User: What is the target, and where does the binder sit on it?

Reply: The target is the CRISPR-associated protein Cas2 from Acinetobacter. The site is a largely helical surface with exposed hydrophobic side chains, bordered by loops and an acidic residue.

User: Here is the target sequence: MAIYLISYDLHKRRDYPTIQNGIIALGAYTKPLESVWLVESDLAVFAVRDHLRKFVDNDDSFFVIKVDAKNWGSFNIPQSSVNWK

And the starting design, a 94-residue minibinder: SKKERRRKRLLRKNIRILKRLLKAVKKSKFLSKKSKKAVISRTKRMIKQHKRWIKEGLPALTPEAMFHYLSAGLSPADKALLKRKFEKAVKAVN

How do they meet?

Reply: The binder's second helix faces target I24, G27, Y29 and D42. The following loop runs past target N21, and the third helix lies against target A25, L26, L43 and F55. All structures and binding effects here are computed predictions, not experimental findings. Each design mutates the best sequence so far, the parent sequence, and is compared with it.

User: What do R42->H and R45->V do in the binder's second helix?

Reply: This design is predicted to bind far worse. Both arginines form salt bridges with target D42, and R45 also rests against target M1. The mutant has no reliable placement, plausibly because valine and a mostly neutral histidine cannot replace those long, positive side chains.

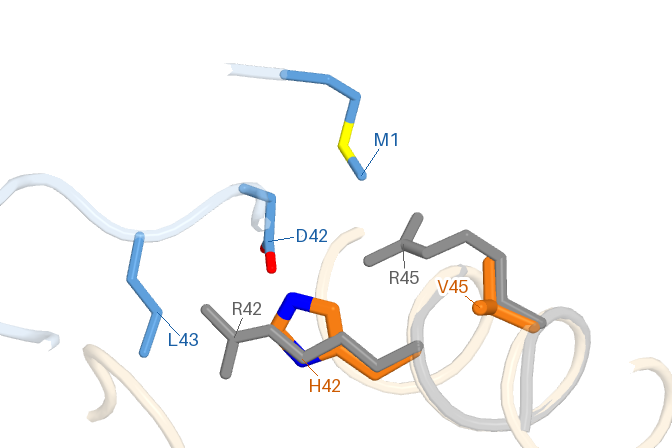
Binder mutations R42->H and R45->V near target M1, D42 and L43, with old side chains gray, new ones orange and target residues blue. Here and below, any dashes link polar atoms that lie close in one sampled model; some don't hold up in repeat predictions, and the text doesn't count them.

User: How about L58->R in the loop with Y69->V in the third helix?

Reply: The pair is expected to hurt badly. Binder L58 touches target K85, where arginine would bring like charges together. Binder Y69 covers target A25, L26 and L43 and hydrogen-bonds to D42, a span valine is too short for. The binding mode becomes uncertain, and either mutation could be responsible.

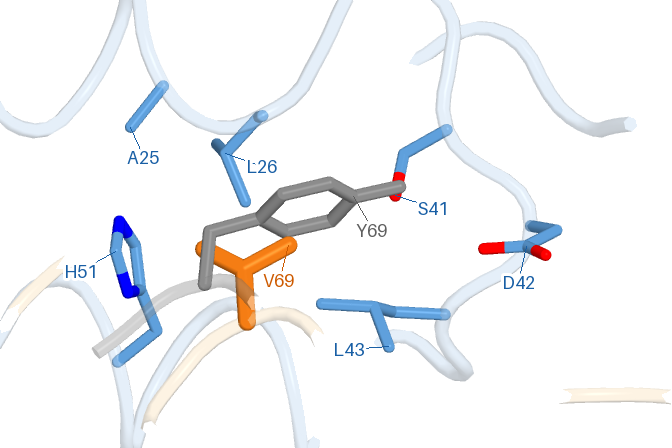
Binder Y69->V with target A25, L26, D42 and L43.

User: And W53->I with A65->Q?

Reply: They underperform in silico by a wide margin. Binder W53, in the second helix, lies against target I24 and Y29, while A65, in the third, nestles against target N21 and F55. No dependable pose emerges. Isoleucine removes the aromatic ring, and glutamine may crowd a space suited to alanine.

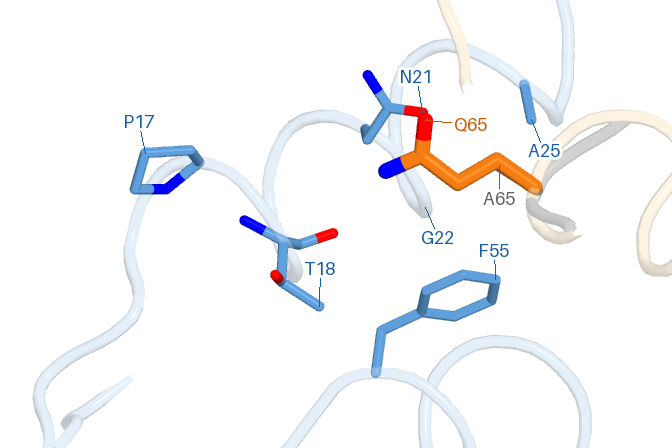
Binder A65->Q beside target N21, A25 and F55.

User: What happens with R5->K and W53->F?

Reply: The design is far inferior by the score. Binder R5, in the first helix, has no lasting target contact, and phenylalanine offers a smaller ring where W53 meets target I24 and Y29. Both mutations are conservative, so the contacts do not explain why the placement becomes unreliable.

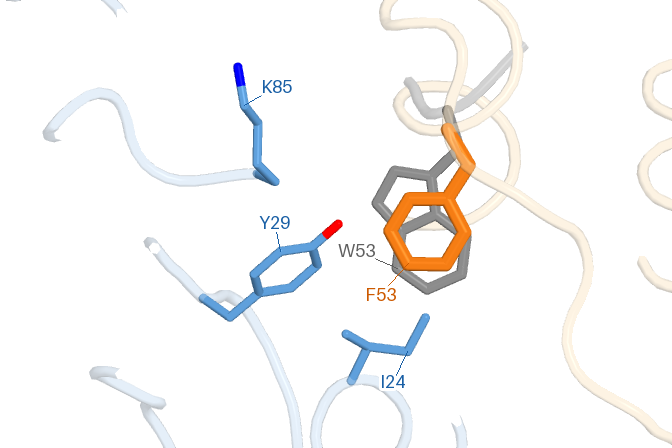
Binder W53->F near target I24, Y29 and K85.

User: What about the loop mutations L61->V and A72->D?

Reply: Together they are predicted to impair binding severely, leaving the pose unresolved. Binder L61 fits against target N21, I24 and A25, and A72 against target L43. Valine may fall short of the first patch, while aspartate would put a charge against a hydrophobic side chain.

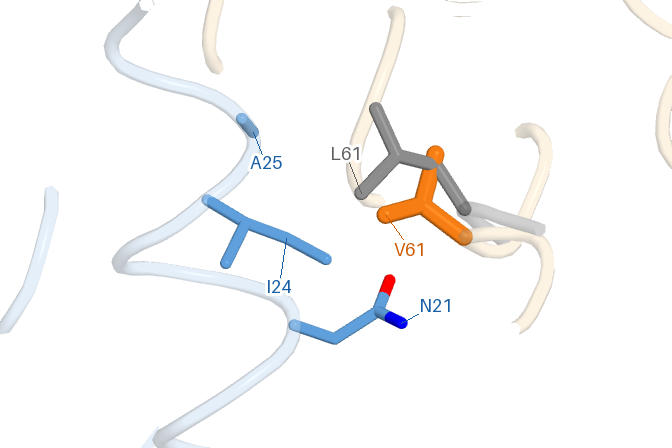
Binder L61->V facing target N21, I24 and A25.

User: How do Q49->S and E56->L fare in the second helix?

Reply: Much worse binding is predicted, with no trustworthy pose. Binder Q49 hydrogen-bonds to the backbone of target G27, which serine is probably too short to reach. Binder E56 only grazes target K85, but leucine would remove any charge attraction there.

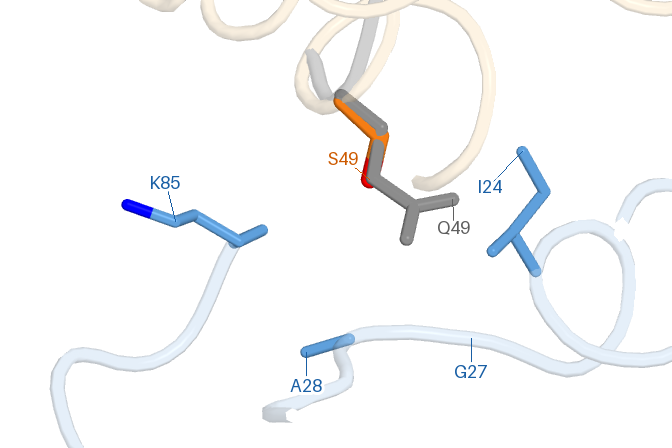
Binder Q49->S near target I24, G27 and A28.

User: And W53->F together with the loop mutation G73->A?

Reply: This design outperforms the parent sequence in silico. Binder F53 keeps the contact with target I24 but gives up Y29. Binder A73 brushes target A47, where glycine had no stable contact, and binder Q49 gains a hydrogen bond to the target's I24 backbone. Alanine may also stiffen the loop. Since W53->F fares poorly alongside R5->K, it cannot take the credit alone. Both mutations enter the parent sequence.

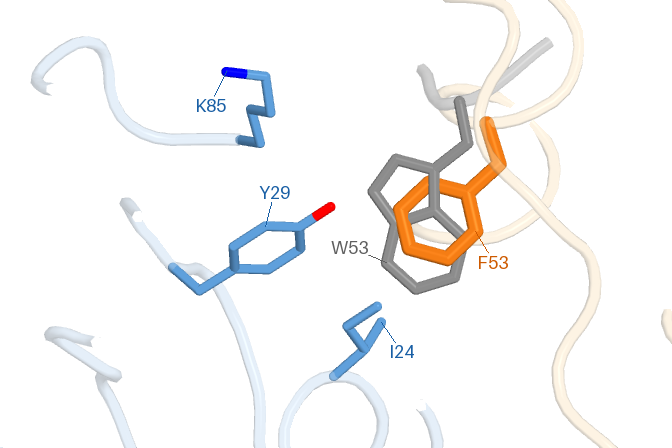
Binder W53->F with target I24, Y29 and K85.

User: What comes of L61->A and Y69->K?

Reply: They are expected to hurt greatly, and the binder's position becomes uncertain. Alanine shortens the side chain covering target I24 and A25. Lysine could pair with target D42, but probably cannot replace the tyrosine ring over target A25, L26 and L43.

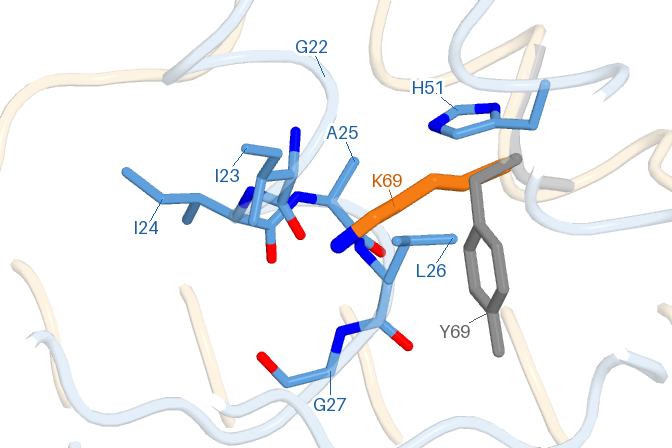
Binder Y69->K near target A25, L26 and H51.

User: How about R52->W in the second helix with L61->I?

Reply: The design is predicted to bind worse. Binder R52 hydrogen-bonds to the backbone of target W84 and K85 and lies along K85, whereas tryptophan only skims K85. Binder I61 still contacts target I24 and A25, as leucine does. The lost hydrogen bonds are the likelier cause, though neither mutation is tested alone.

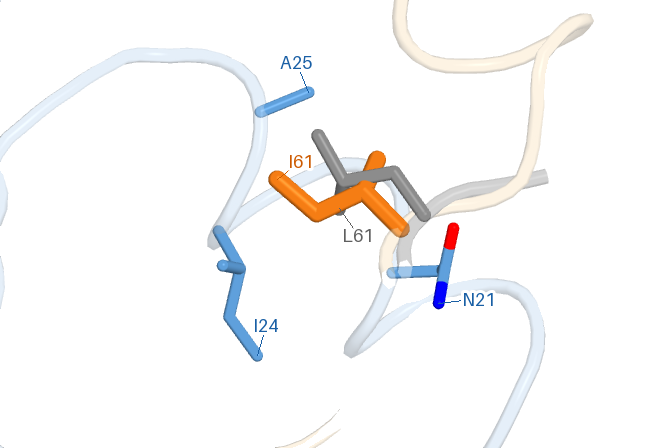
Binder L61->I beside target N21, I24 and A25.

User: And L61->I with H68->W in the third helix?

Reply: By the score, this is far inferior. Binder H68 sits against target K54 and F55, and the mutant has no settled pose. Because I61 keeps its contacts with target I24 and A25 in the previous design, suspicion falls on tryptophan being too bulky at 68.

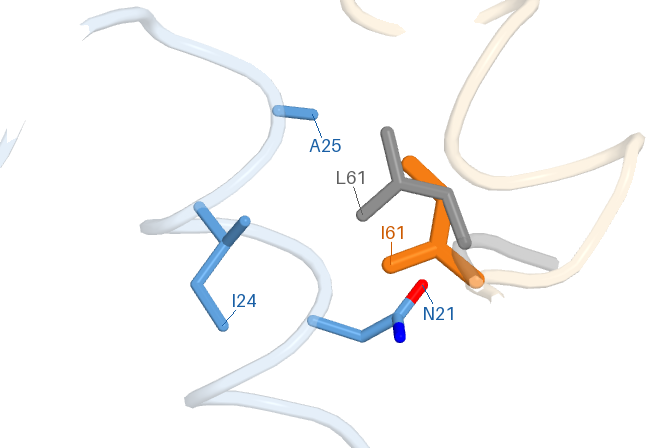
Binder L61->I with target N21, I24 and A25.

User: What do F53->V and A65->S do?

Reply: They underperform heavily in silico. Binder V53 loses the contact with target I24. Binder S65 stays against target N21 and F55 and adds a hydrogen bond to N21, but binder T62 loses a hydrogen bond to that same residue. Binder L58 picks up target Y29. The new contacts apparently fail to compensate for those lost.

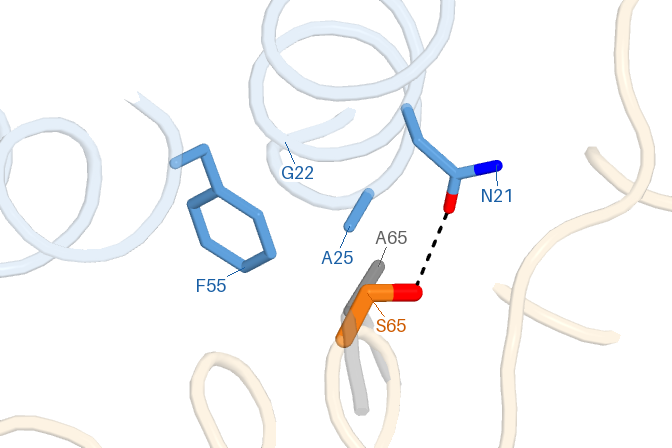
Binder A65->S near target N21, A25 and F55.

User: What about R42->M and F53->L?

Reply: Binding is predicted to be much worse, without a reliable pose. Methionine cannot form the salt bridge that binder R42 makes with target D42. Leucine stays hydrophobic but may fit target I24 less well than a flat ring.

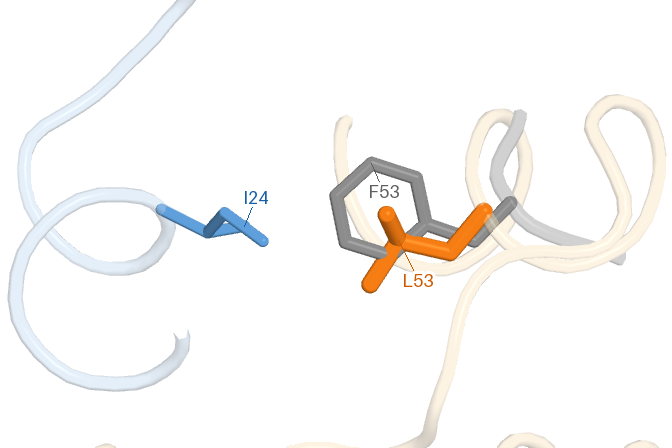
Binder F53->L beside target I24.

User: How do K27->R in the first helix and Q49->R in the second fare?

Reply: The pair is predicted to improve binding. Binder position 27 makes no lasting target contact with either side chain. Binder R49 keeps glutamine's hydrogen bonds to the backbone of target I24 and G27, and also lies against G27. Arginine's length and hydrogen-bond donors suit exposed backbone carbonyls, making it the likelier contributor, though it is not tested alone. Both mutations join the parent sequence.

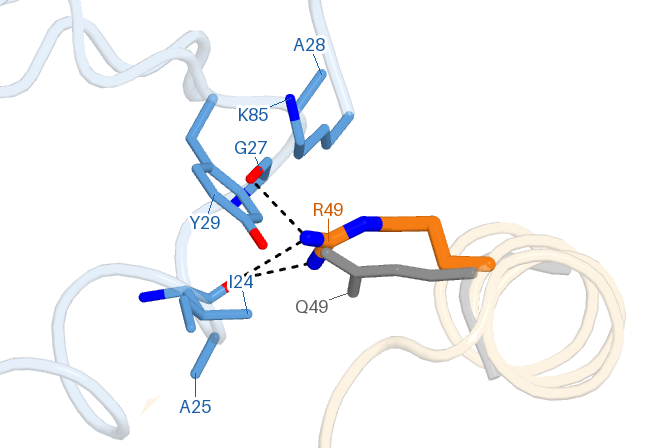
Binder Q49->R near target I24, G27 and Y29.

User: And S35->E in the second helix with K88->R in the fourth?

Reply: The design is about level by the score. Neither binder position holds a contact with the target before or after, which fits the lack of effect. The parent sequence stays as it is.

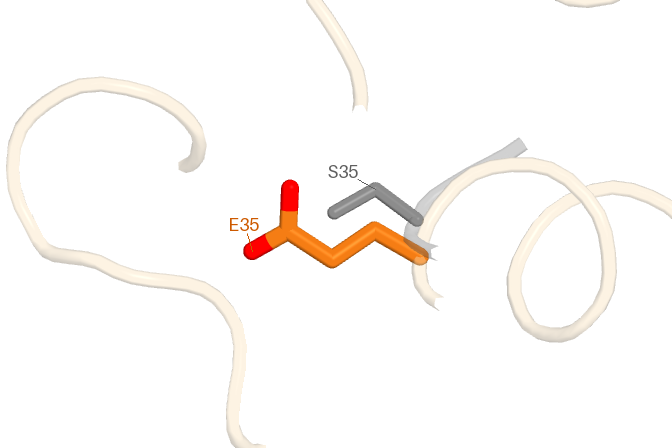
Binder S35->E, with no target residue close enough to be drawn.

User: What happens with R45->T and F53->L?

Reply: A large loss of binding is predicted, and the pose is again doubtful. Threonine cannot keep binder R45's salt bridge with target D42, and leucine removes the ring against target I24. Both designs containing L53 also lose a salt bridge, so leucine's own cost is unknown.

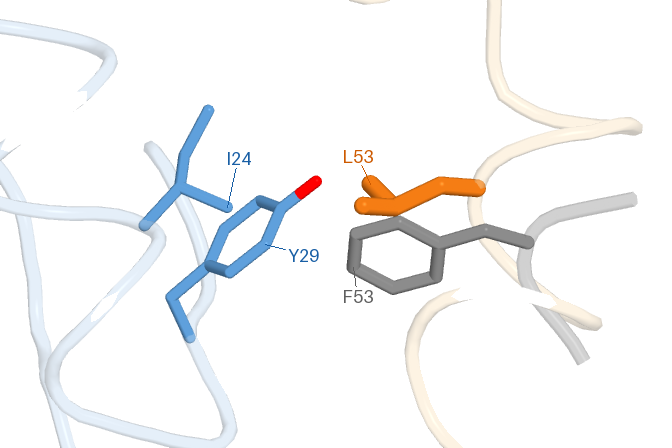
Binder F53->L near target I24 and Y29.

User: How about S35->E with K79->E in the fourth helix?

Reply: Predicted binding is essentially unchanged. Binder E35 remains out of contact. Binder E79 comes just within reach of target K54, unlike the lysine it replaces, while binder A60 loses its backbone hydrogen bond to target N21. Any charge attraction seems too weak to give a net gain, and neither mutation is kept.

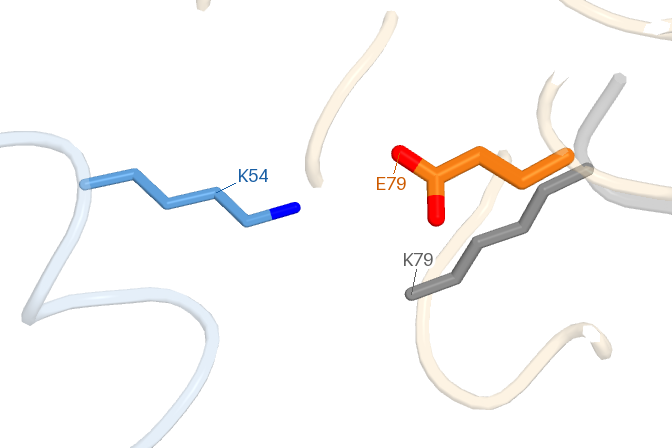
Binder K79->E with target K54.

User: And R42->I with L61->H?

Reply: These are expected to hurt substantially, with no dependable placement. Isoleucine gives up binder R42's salt bridge to target D42. Histidine puts a polar ring where binder L61 meets target N21, I24 and A25, probably a poor match for that mostly hydrophobic patch.

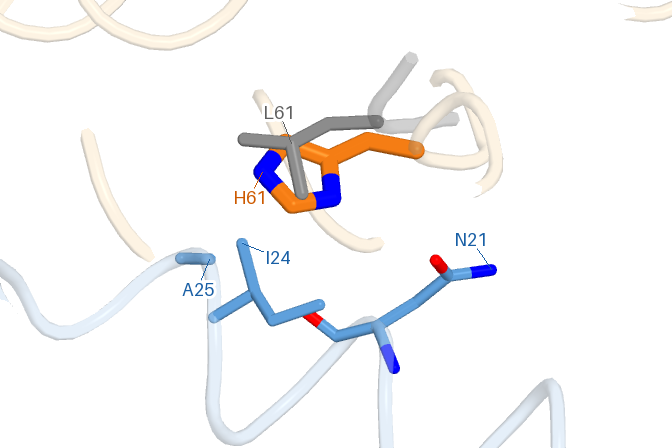
Binder L61->H facing target N21, I24 and A25.

User: Which design is best overall?

Reply: The one carrying K27->R, Q49->R, W53->F and G73->A. It is predicted to bind far better than the starting design, and its interface is modelled with confidence.

Its sequence is: SKKERRRKRLLRKNIRILKRLLKAVKRSKFLSKKSKKAVISRTKRMIKRHKRFIKEGLPALTPEAMFHYLSAALSPADKALLKRKFEKAVKAVN

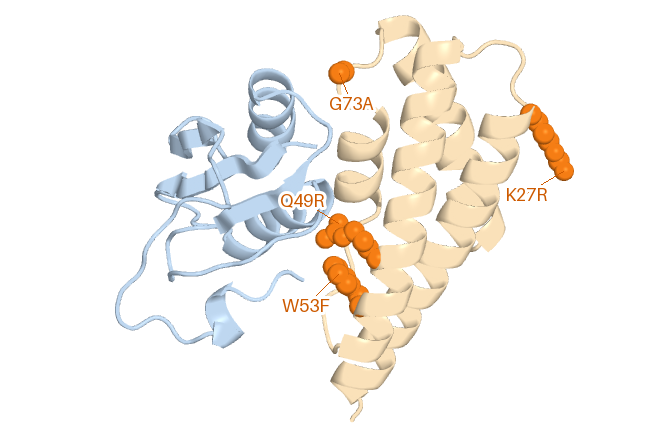
The final complex, with the target pale blue, the binder pale orange and side chains that differ from the start as orange spheres.

User: What does this target want from a binder?

Reply: The predictions favor long, positive side chains along the binder's second helix: R42 and R45 paired with target D42, R49 reaching the backbone of target I24 and G27, and R52 reaching that of target K85.

They also favor hydrophobic cover, with binder F53 on target I24, L61 on target I24 and A25, and Y69 across target A25, L26 and L43, its hydroxyl bonding to D42. Small alanines at binder 65 and 72 and histidine at 68 fit against target F55 and L43, while binder A60 and T62 hydrogen-bond to target N21.

They disfavor removing the arginines at binder 42, 45 and 52, shortening 49, 61 or 69, losing the ring at 53, enlarging 65 or 68, and placing charge at 72. Peripheral binder positions 35, 79 and 88 appear tolerant. Because every design changes two residues at once, these preferences for individual positions remain inferences.